# Antibody edits against ferrous iron transport protein A

An arginine sits at the end of a strand, just ahead of a short, aspartate-rich helix, in ferrous iron transport protein A from a Clostridiaceae bacterium. This protein was the target for an antibody Fv. All structures and binding effects described here came from computational prediction, not from experiments.

Target sequence: MEPLETKLTLSDIPNGKSAVITEVIAEDGMRRRLQDLGFIVGNNVDSLNTAAIGDLTAYRINGTVIAIRKDDTDNILVEEINV

Starting design: VH: EVQLVESGGGLVQPGGSLRLSCAASGFTFSDYEMNWVRQAPGKGLEWVSYINKRGTSIYYADSVKGRFTISRDNAKNSLYLQMNSLRAEDTAVYYCARLGDDYDLSSYTDAFDYWGQGTLVTVSS VL: DIVMTQSPLSLPVTPGEPASISCRSSQSLDEEILKLFIDWYLQKPGQSPQLLIYLASRRLSGVPDRFSGSGSGTDFTLKISRVEAEDVGVYYCMQSARTRTFGQGTRLEIK

Structure prediction before any mutation:
Amino acid sequence: MEPLETKLTLSDIPNGKSAVITEVIAEDGMRRRLQDLGFIVGNNVDSLNTAAIGDLTAYRINGTVIAIRKDDTDNILVEEINV
Amino acid sequence: EVQLVESGGGLVQPGGSLRLSCAASGFTFSDYEMNWVRQAPGKGLEWVSYINKRGTSIYYADSVKGRFTISRDNAKNSLYLQMNSLRAEDTAVYYCARLGDDYDLSSYTDAFDYWGQGTLVTVSS
Amino acid sequence: DIVMTQSPLSLPVTPGEPASISCRSSQSLDEEILKLFIDWYLQKPGQSPQLLIYLASRRLSGVPDRFSGSGSGTDFTLKISRVEAEDVGVYYCMQSARTRTFGQGTRLEIK
Repeated sequence: MEPLETKLTLSDIPNGKSAVITEVIAEDGMRRRLQDLGFIVGNNVDSLNTAAIGDLTAYRINGTVIAIRKDDTDNILVEEINV
Repeated sequence: EVQLVESGGGLVQPGGSLRLSCAASGFTFSDYEMNWVRQAPGKGLEWVSYINKRGTSIYYADSVKGRFTISRDNAKNSLYLQMNSLRAEDTAVYYCARLGDDYDLSSYTDAFDYWGQGTLVTVSS
Repeated sequence: DIVMTQSPLSLPVTPGEPASISCRSSQSLDEEILKLFIDWYLQKPGQSPQLLIYLASRRLSGVPDRFSGSGSGTDFTLKISRVEAEDVGVYYCMQSARTRTFGQGTRLEIK
């Protein structure tokens, strides 16, 4: 029986806040796409804006702004940066 | 090859109901988010509704909220639009549209990369 | 909602000449964010719309390189470097940053 721990995902990070990536738990193909976009353990990511239709959020990572859906950001574990 | 085929259009009186269907083939339907877009005769395009891959996130244009219901059946590769309380201004060609996924880029796309041929709905006394 | 305003609404062009279509957003999001959500479609006579440009500037595979998209701030442009007869139709911009809204369309015609 595994203990239940509440883990933060990138989806949980409010607009205007930043986080550090701790794990990418997506399946192999999606994990490689995310890593190619810069979602690598130890990288900082800034949450910028969520579109009004539900699922897309703009992020800054490695100096580039990209939009990613909640279905994918639910699979990126993070620690929030309190600065 | 990707195909989207709409059906269920027809002539209906104001206040009536219709159910549109969109049959998908040539791709893994459950991997794609889907939309309905309409075009009144001689007019421009108007987005109508969105549904995510699992059917758990759904949005409507203000003009149709409370009257239209989008749904999908991933086992049947089918998208639906239940239209109730129809009005004359709902007269249009209705397209189903696939939200694209760009596998060779550094970002996701939110564009409609494939469209069906459309089905005409006419709401008239 | 964000209103997308296209100009011109009617664009007669001599074959072989360039064409330019403008689309302006009614609201300003950060420029870097807004351009992630700008697309261009062509509806040829009697056909369904087809995607040409996404992310403001990327051509869909199979779209000729005479089509290009660009944008700055709230202003976005589709250019055709040399218009051909097959380019006739109605061009629509669309934003998907807040709901999804299309411009009114620009009818391109050969004169």

Residues were numbered sequentially along each chain, not by an antibody convention. Each round was compared with the reference, the best design up to that point.

## Heavy-chain Lys53 to Arg, light-chain Leu34 to Trp

The first round changed heavy-chain Lys53 to Arg in CDR-H2 and light-chain Leu34 to Trp in CDR-L1. Neither old residue had assignable contacts, because the starting design could not be placed reliably. The predicted effect was strongly positive, and the variant became the reference. Arg53 formed salt bridges with target Asp71 and Asp72. Trp34 hydrogen-bonded to target Asn49 and lay across Thr50, Ala51, Leu56, Thr57, Ala58 and Ala67. Charge pairing and a broad ring covering small side chains probably anchored the pose, although their shares were not separated.

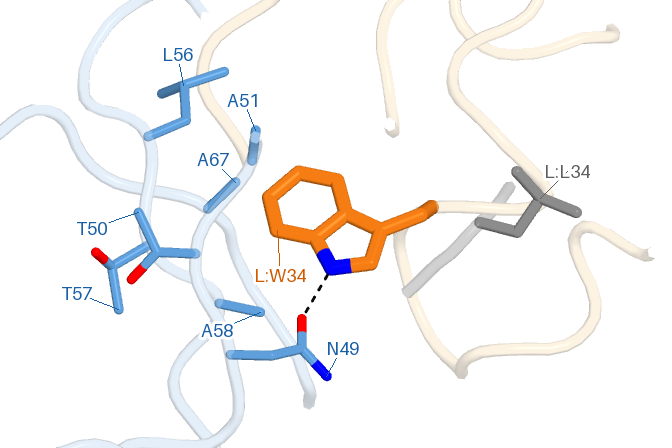
Light-chain Leu34 to Trp, with the old side chain gray, the new one orange, and target residues including Asn49, Leu56 and Ala67 blue. The close-ups each come from a single predicted structure, whose polar contacts are dashed; a bond that most other predictions lack is treated as absent in the text.

## Heavy-chain Asp102 to Asn

In CDR-H3, heavy-chain Asp102, which only grazed target Arg33, was changed to Asn. Predicted binding was essentially unchanged, and the reference stayed. Asn102 made no lasting contact, suggesting that the original charge had contributed little.

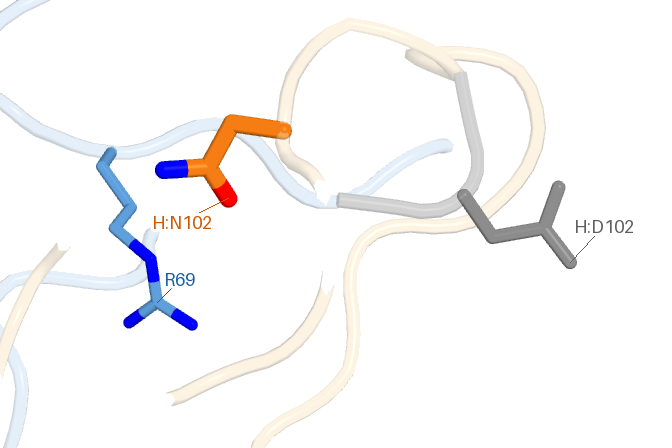
Heavy-chain Asp102 to Asn near target Arg69, with the old binder laid onto the new pose.

## Heavy-chain Arg53 to Tyr, light-chain Ala97 to Leu

This round paired heavy-chain Arg53 to Tyr with light-chain Ala97 to Leu in CDR-L3. Arg53 had bridged to target Asp71 and Asp72, while Ala97 had brushed Ala51 and Ala52. The pair was predicted to impair binding severely and was discarded. No reliable pose remained. Loss of the positive charge, crowding by leucine, or both may have been responsible.

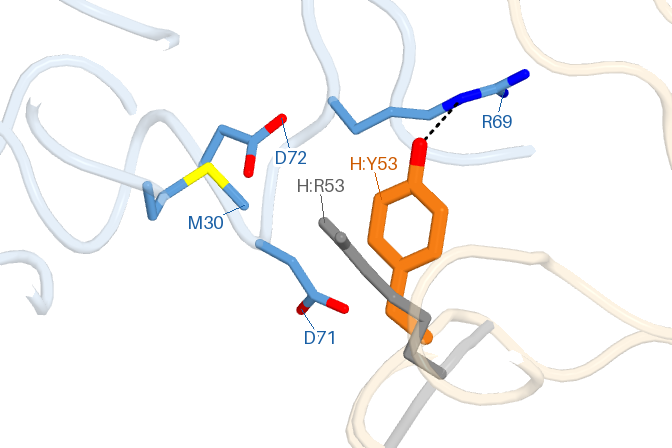
Heavy-chain Arg53 to Tyr, with target Met30, Arg69, Asp71 and Asp72.

## Heavy-chain Leu99 to Phe and Asp110 to Met

The swaps were heavy-chain Leu99 to Phe and Asp110 to Met, both in CDR-H3. Leu99 had lightly touched target Arg69, and Asp110 had formed a salt bridge with it. The predicted effect was negative, so neither was kept. Phe99 remained marginal, Met110 rested against target Leu56, and CDR-H2 lost hydrogen bonds to target Asp71. The new hydrophobic contact apparently did not repay the lost polar ones.

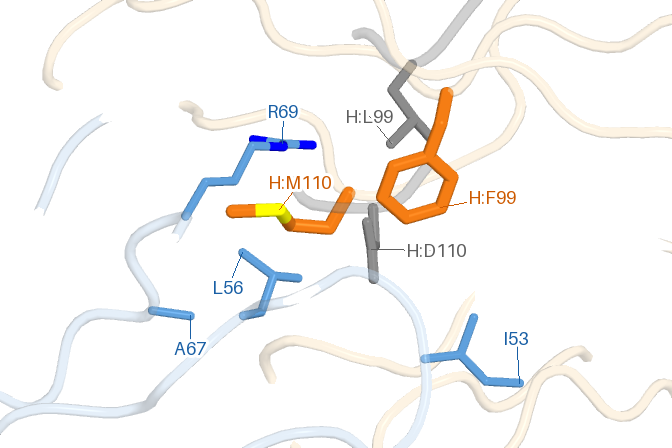
Heavy-chain Asp110 to Met and Leu99 to Phe, with target Ile53, Leu56, Ala67 and Arg69.

## Light-chain Glu32 to Arg and Phe37 to Trp

Light-chain Glu32 to Arg was combined with Phe37 to Trp in CDR-L1. Glu32 had paired with target Arg60 and leaned on Val65, and Phe37 had lain against Leu56. These swaps were predicted to impair binding and were dropped. Trp37 still met target Leu56, but Arg32 had no stable partner, and light-chain Trp34 lost its hydrogen bond. Reversing the charge beside target Arg60 was a plausible cause, though the larger ring may also have disturbed the loop.

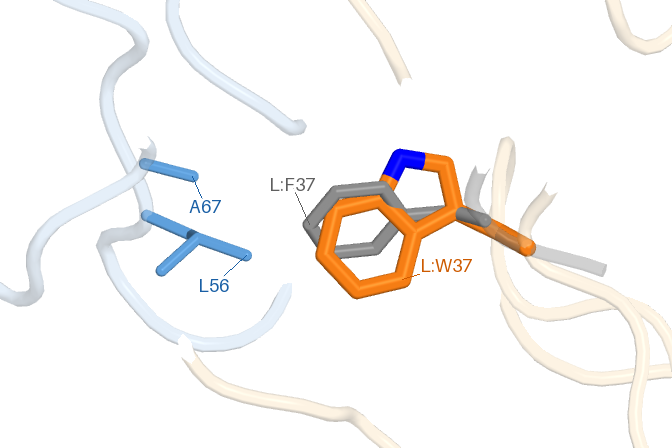
Light-chain Phe37 to Trp, with target Leu56 and Ala67.

## Heavy-chain Asn52 to His and Arg54 to Tyr

CDR-H2 received heavy-chain Asn52 to His and Arg54 to Tyr. Asn52 had hydrogen-bonded to target Asp71, and Arg54 had formed salt bridges with Asp71 and Asp74. A large negative effect was predicted, leaving the reference in place. The variant could not be positioned with confidence. Bulky, largely neutral rings were probably poor partners for the acidic helix.

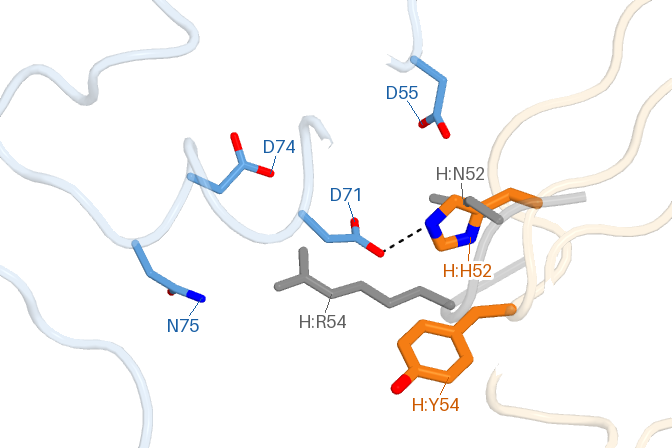
Heavy-chain Asn52 to His and Arg54 to Tyr, with target Asp55, Asp71, Asp74 and Asn75.

## Heavy-chain Arg53 to Trp and Tyr59 to Asn

Heavy-chain Arg53 to Trp came with Tyr59 to Asn, also in CDR-H2. Arg53 had engaged target Asp71 and Asp72, while Tyr59 had covered Ile53 and hydrogen-bonded to Asp55. The combination was predicted to impair binding greatly and was rejected. Again, no dependable pose emerged. Both aromatic replacements of Arg53 were consistent with a need for positive charge, but neither was tested alone.

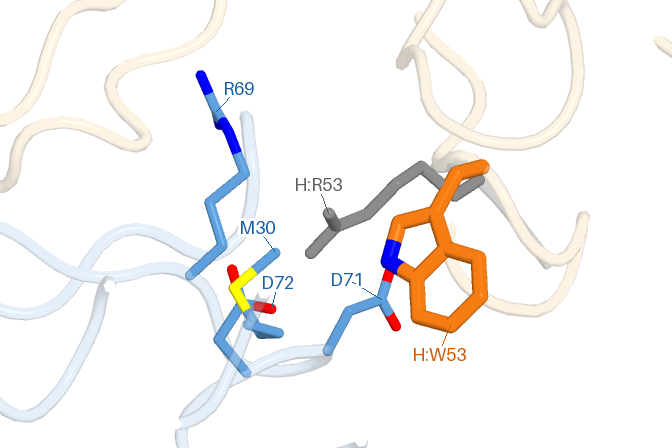
Heavy-chain Arg53 to Trp near target Arg69, Asp71 and Asp72, with the variant laid onto the earlier design's pose.

## Heavy-chain Tyr103 to Val, light-chain Ser96 to Ile

The edits were heavy-chain Tyr103 to Val in CDR-H3 and light-chain Ser96 to Ile in CDR-L3. Tyr103 had rested on target Arg33 and hydrogen-bonded to it through the backbone, whereas Ser96 had skimmed Ala51. Their predicted effect was negative, and the reference stood. Val103 made no steady contact, and Ile96 only grazed target Ala51 and Leu56. Contacts also lapsed in CDR-H2 and CDR-L1, suggesting a wider loosening that could not be assigned to either swap.

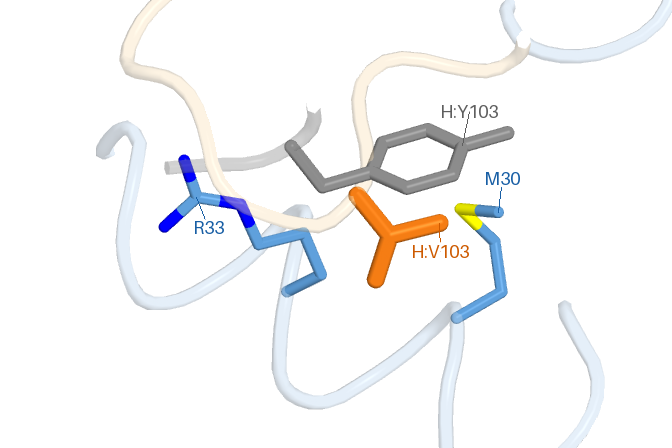
Heavy-chain Tyr103 to Val, with target Met30 and Arg33.

## Heavy-chain Arg54 to Pro and Asp102 to Glu

Heavy-chain Arg54 to Pro was tested with Asp102 to Glu. The arginine had paired with target Asp71 and Asp74, and the aspartate had been at the fringe of Arg33. The variant was predicted to impair binding and was set aside. Pro54 scarcely reached target Asp71, while Glu102 brought negative charge close to target Asp72. Both changes probably worsened the electrostatic match with the helix.

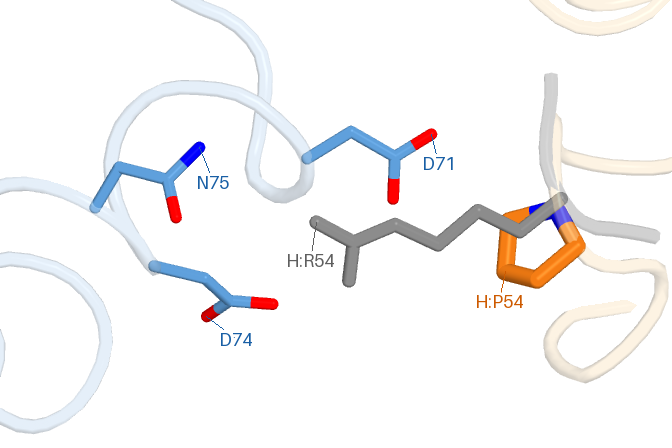
Heavy-chain Arg54 to Pro, with target Asp71, Asp74 and Asn75.

## Light-chain Phe37 to Leu

Light-chain Phe37, which lay against target Leu56, was changed to Leu. The predicted effect was negative, so Phe37 stayed. Leu37 made no consistent contact, and heavy-chain Arg54 lost its salt bridge to target Asp71. The smaller side chain was probably too short to reach target Leu56 and steady the pose.

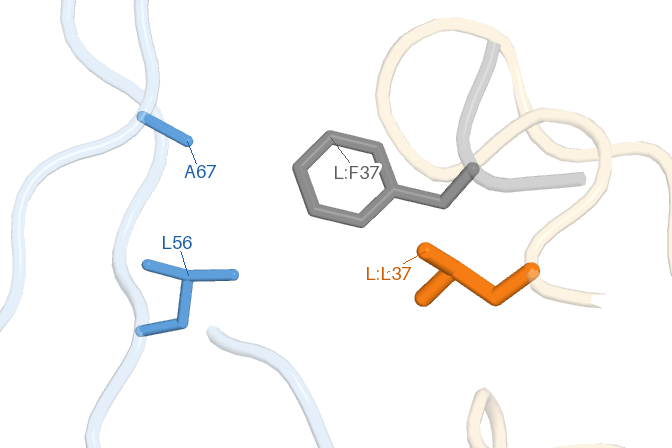
Light-chain Phe37 to Leu, with target Leu56 and Ala67.

## Heavy-chain Leu99 to Ile and Tyr103 to Leu

This round made heavy-chain Leu99 to Ile and Tyr103 to Leu. Leu99 had grazed target Arg69, and Tyr103 had lain against Arg33 with a backbone hydrogen bond. Together they were predicted to improve binding, and both entered the reference. Ile99 and Leu103 touched those same arginines only lightly, so the contacts did not explain the gain.

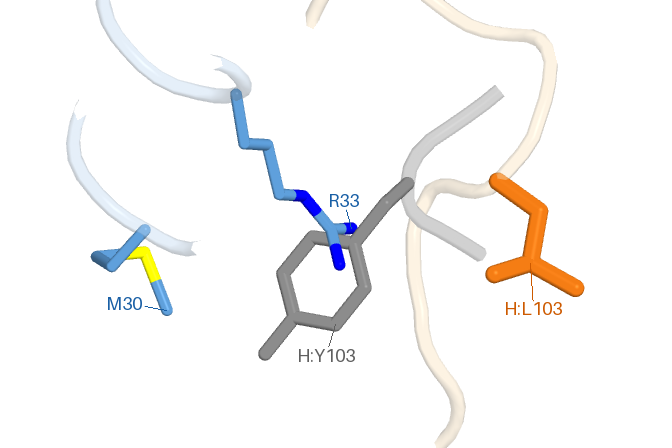
Heavy-chain Tyr103 to Leu, with target Met30 and Arg33.

## Heavy-chain Ser106 to Tyr, light-chain Ile33 to Leu

Heavy-chain Ser106 to Tyr in CDR-H3 accompanied light-chain Ile33 to Leu in CDR-L1. Ser106 had brushed target Leu37 and Ile66, and Ile33 had sat against Val65, Ile66 and Ala67. The predicted effect was neutral, and neither was adopted. Tyr106 stayed peripheral, while Leu33 kept the hydrophobic contacts and added target Ala58, suggesting that either aliphatic residue fitted. New bonds from heavy-chain Asp101 to target Arg33 and Arg69 brought no evident net benefit.

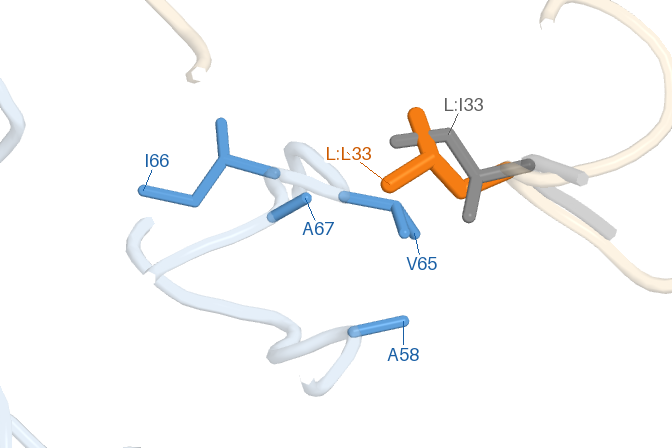
Light-chain Ile33 to Leu, with target Ala58, Val65, Ile66 and Ala67.

## Heavy-chain Tyr108 to Asp

The swap was heavy-chain Tyr108 to Asp in CDR-H3. The tyrosine had contacted target Leu56, Ala67, Ile68 and Arg69, hydrogen-bonded to Asp72, and paired backbone to backbone with Ala67. The change was predicted to improve binding and was carried forward. Asp108 kept the backbone pairing and the Leu56 contact, and added a salt bridge with target Arg33 and a hydrogen bond to the backbone of target Arg69. These probably outweighed the lost ring and the like charge of nearby target Asp72.

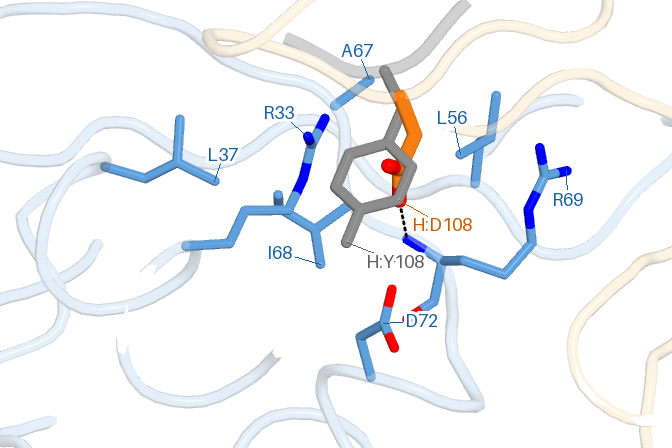
Heavy-chain Tyr108 to Asp, with target residues including Arg33, Ala67, Arg69 and Asp72.

## Heavy-chain Ser107 to Thr, light-chain Asp30 to Asn

Heavy-chain Ser107 to Thr in CDR-H3 was paired with light-chain Asp30 to Asn in CDR-L1. Ser107 had hydrogen-bonded to the backbone of target Ala67, while Asp30 had no regular partner. The predicted effect was positive, making this variant the reference. Thr107 preserved the bond and also met target Ile66, whereas Asn30 remained out of contact. The added methyl group offered the simplest explanation, although an effect of removing the charge was not excluded.

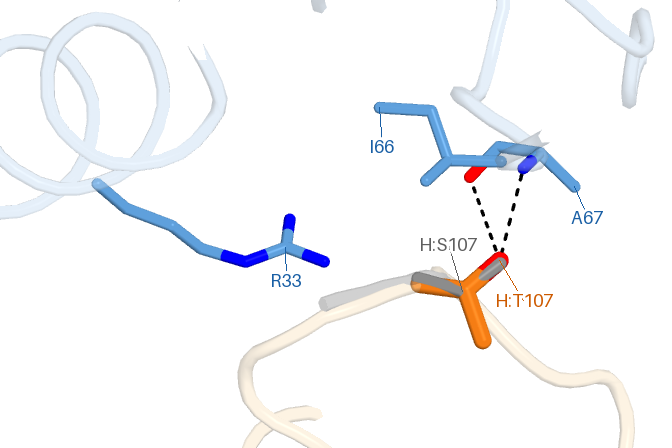
Heavy-chain Ser107 to Thr, with target Arg33, Ile66 and Ala67.

## Light-chain Trp34 to His

Light-chain Trp34 to His altered the residue that hydrogen-bonded to target Asn49 and covered the patch around Ala51, Leu56 and Ala58. The swap was predicted to impair binding and was not retained. His34 held no steady contact, and neighboring light-chain Ile33 shifted toward target Asn49 and Ala58. The smaller, more polar ring evidently could not cover this surface, supporting a contribution from tryptophan in the first round.

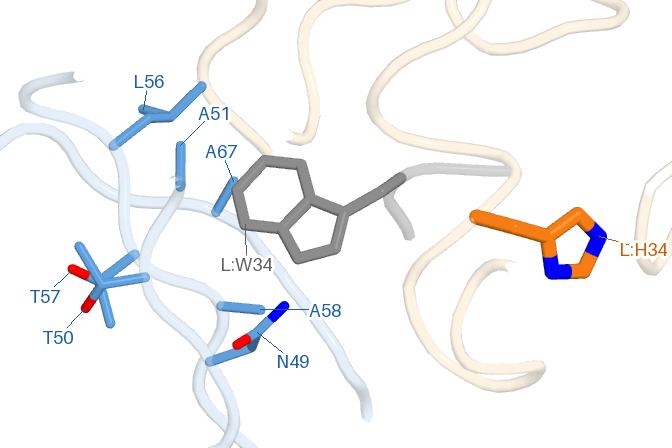
Light-chain Trp34 to His, with target residues including Asn49, Ala51, Leu56 and Ala58.

## Heavy-chain Tyr50 to Thr and Ile99 to Phe

The round combined heavy-chain Tyr50 to Thr in CDR-H2 with Ile99 to Phe. Tyr50 had lain against target Gly54 and hydrogen-bonded to its backbone and to Asp55, while Ile99 had skimmed Arg69. The predicted effect was strongly negative, and the reference was unchanged. The pose shifted, leaving Thr50 just touching target Ile53 and Phe99 still marginal. Heavy-chain Arg53 lost its bridge to target Asp71 and approached the like-charged target Arg69. Threonine was probably too short to hold the loop, but Phe99, present in an earlier unfavorable pair, may have contributed.

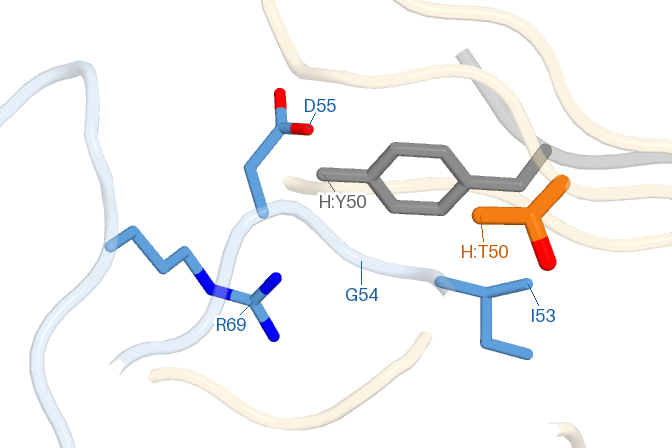
Heavy-chain Tyr50 to Thr, with target Ile53, Gly54, Asp55 and Arg69.

## Light-chain Ala97 to Gly

Light-chain Ala97, which by then shared a backbone hydrogen bond with target Ala52, was changed to Gly. This was predicted to impair binding, so alanine remained. Gly97 lost the bond and only brushed target Asn49 and Ala51. Glycine's flexibility may have let CDR-L3 slip out of position.

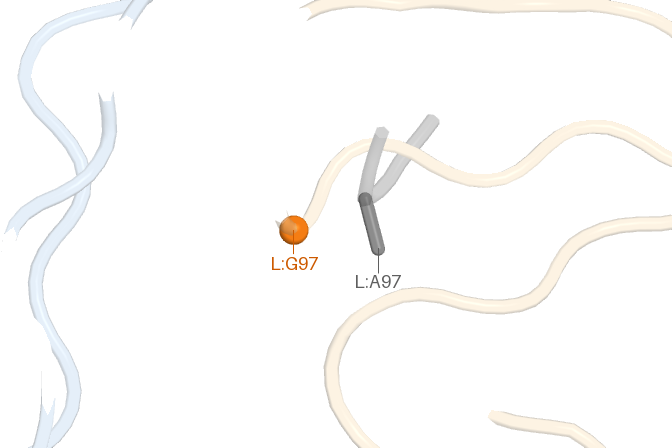
Light-chain Ala97 to Gly, with no target residue close enough to be drawn.

## The resulting design and the target's preferences

The best design came from the round of heavy-chain Ser107 to Thr and light-chain Asp30 to Asn. It also carried heavy-chain Lys53 to Arg, Leu99 to Ile, Tyr103 to Leu and Tyr108 to Asp, and light-chain Leu34 to Trp. Its interface was modelled with confidence, and it was predicted to improve binding greatly over the start.

Final design: VH: EVQLVESGGGLVQPGGSLRLSCAASGFTFSDYEMNWVRQAPGKGLEWVSYINRRGTSIYYADSVKGRFTISRDNAKNSLYLQMNSLRAEDTAVYYCARIGDDLDLSTDTDAFDYWGQGTLVTVSS VL: DIVMTQSPLSLPVTPGEPASISCRSSQSLNEEIWKLFIDWYLQKPGQSPQLLIYLASRRLSGVPDRFSGSGSGTDFTLKISRVEAEDVGVYYCMQSARTRTFGQGTRLEIK

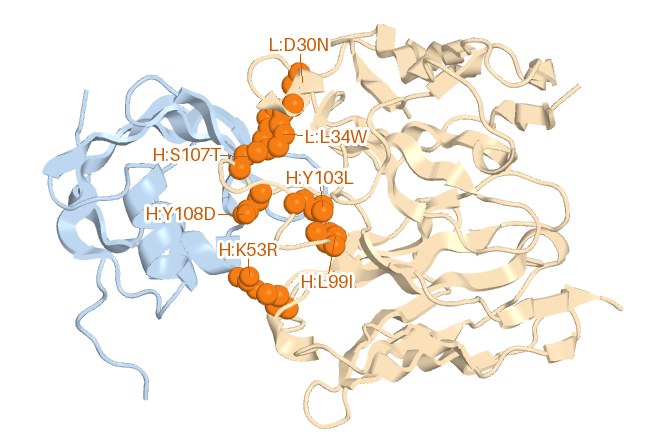
The final complex, with the target pale blue, the binder pale orange, and side chains that differ from the start as orange spheres.

The predictions favored matched charges. Heavy-chain Arg53 and Arg54, supported by Asn52, faced the target's acidic Asp71, Asp72 and Asp74. Acidic residues faced the target's arginines: heavy-chain Asp108 at Arg33, heavy-chain Glu33 and Asp110 at Arg69, and light-chain Glu32 at Arg60.

On the target's strands, the predictions favored large aromatics, with light-chain Trp34 over the Asn49 and Ala58 patch and light-chain Phe37 against Leu56. An aliphatic residue at light-chain 33 and a small hydroxyl side chain at heavy-chain 107 suited target Val65 to Ala67. The target loop from Ala52 to Asp55 was held by heavy-chain Tyr50 and Tyr59 and light-chain Ala97.

The clearest changes to avoid, each tested alone, were shrinking light-chain Trp34 or Phe37 and placing glycine at light-chain 97. Combined swaps also argued against removing the paired charges, shortening the CDR-H2 tyrosines, or placing phenylalanine at heavy-chain 99.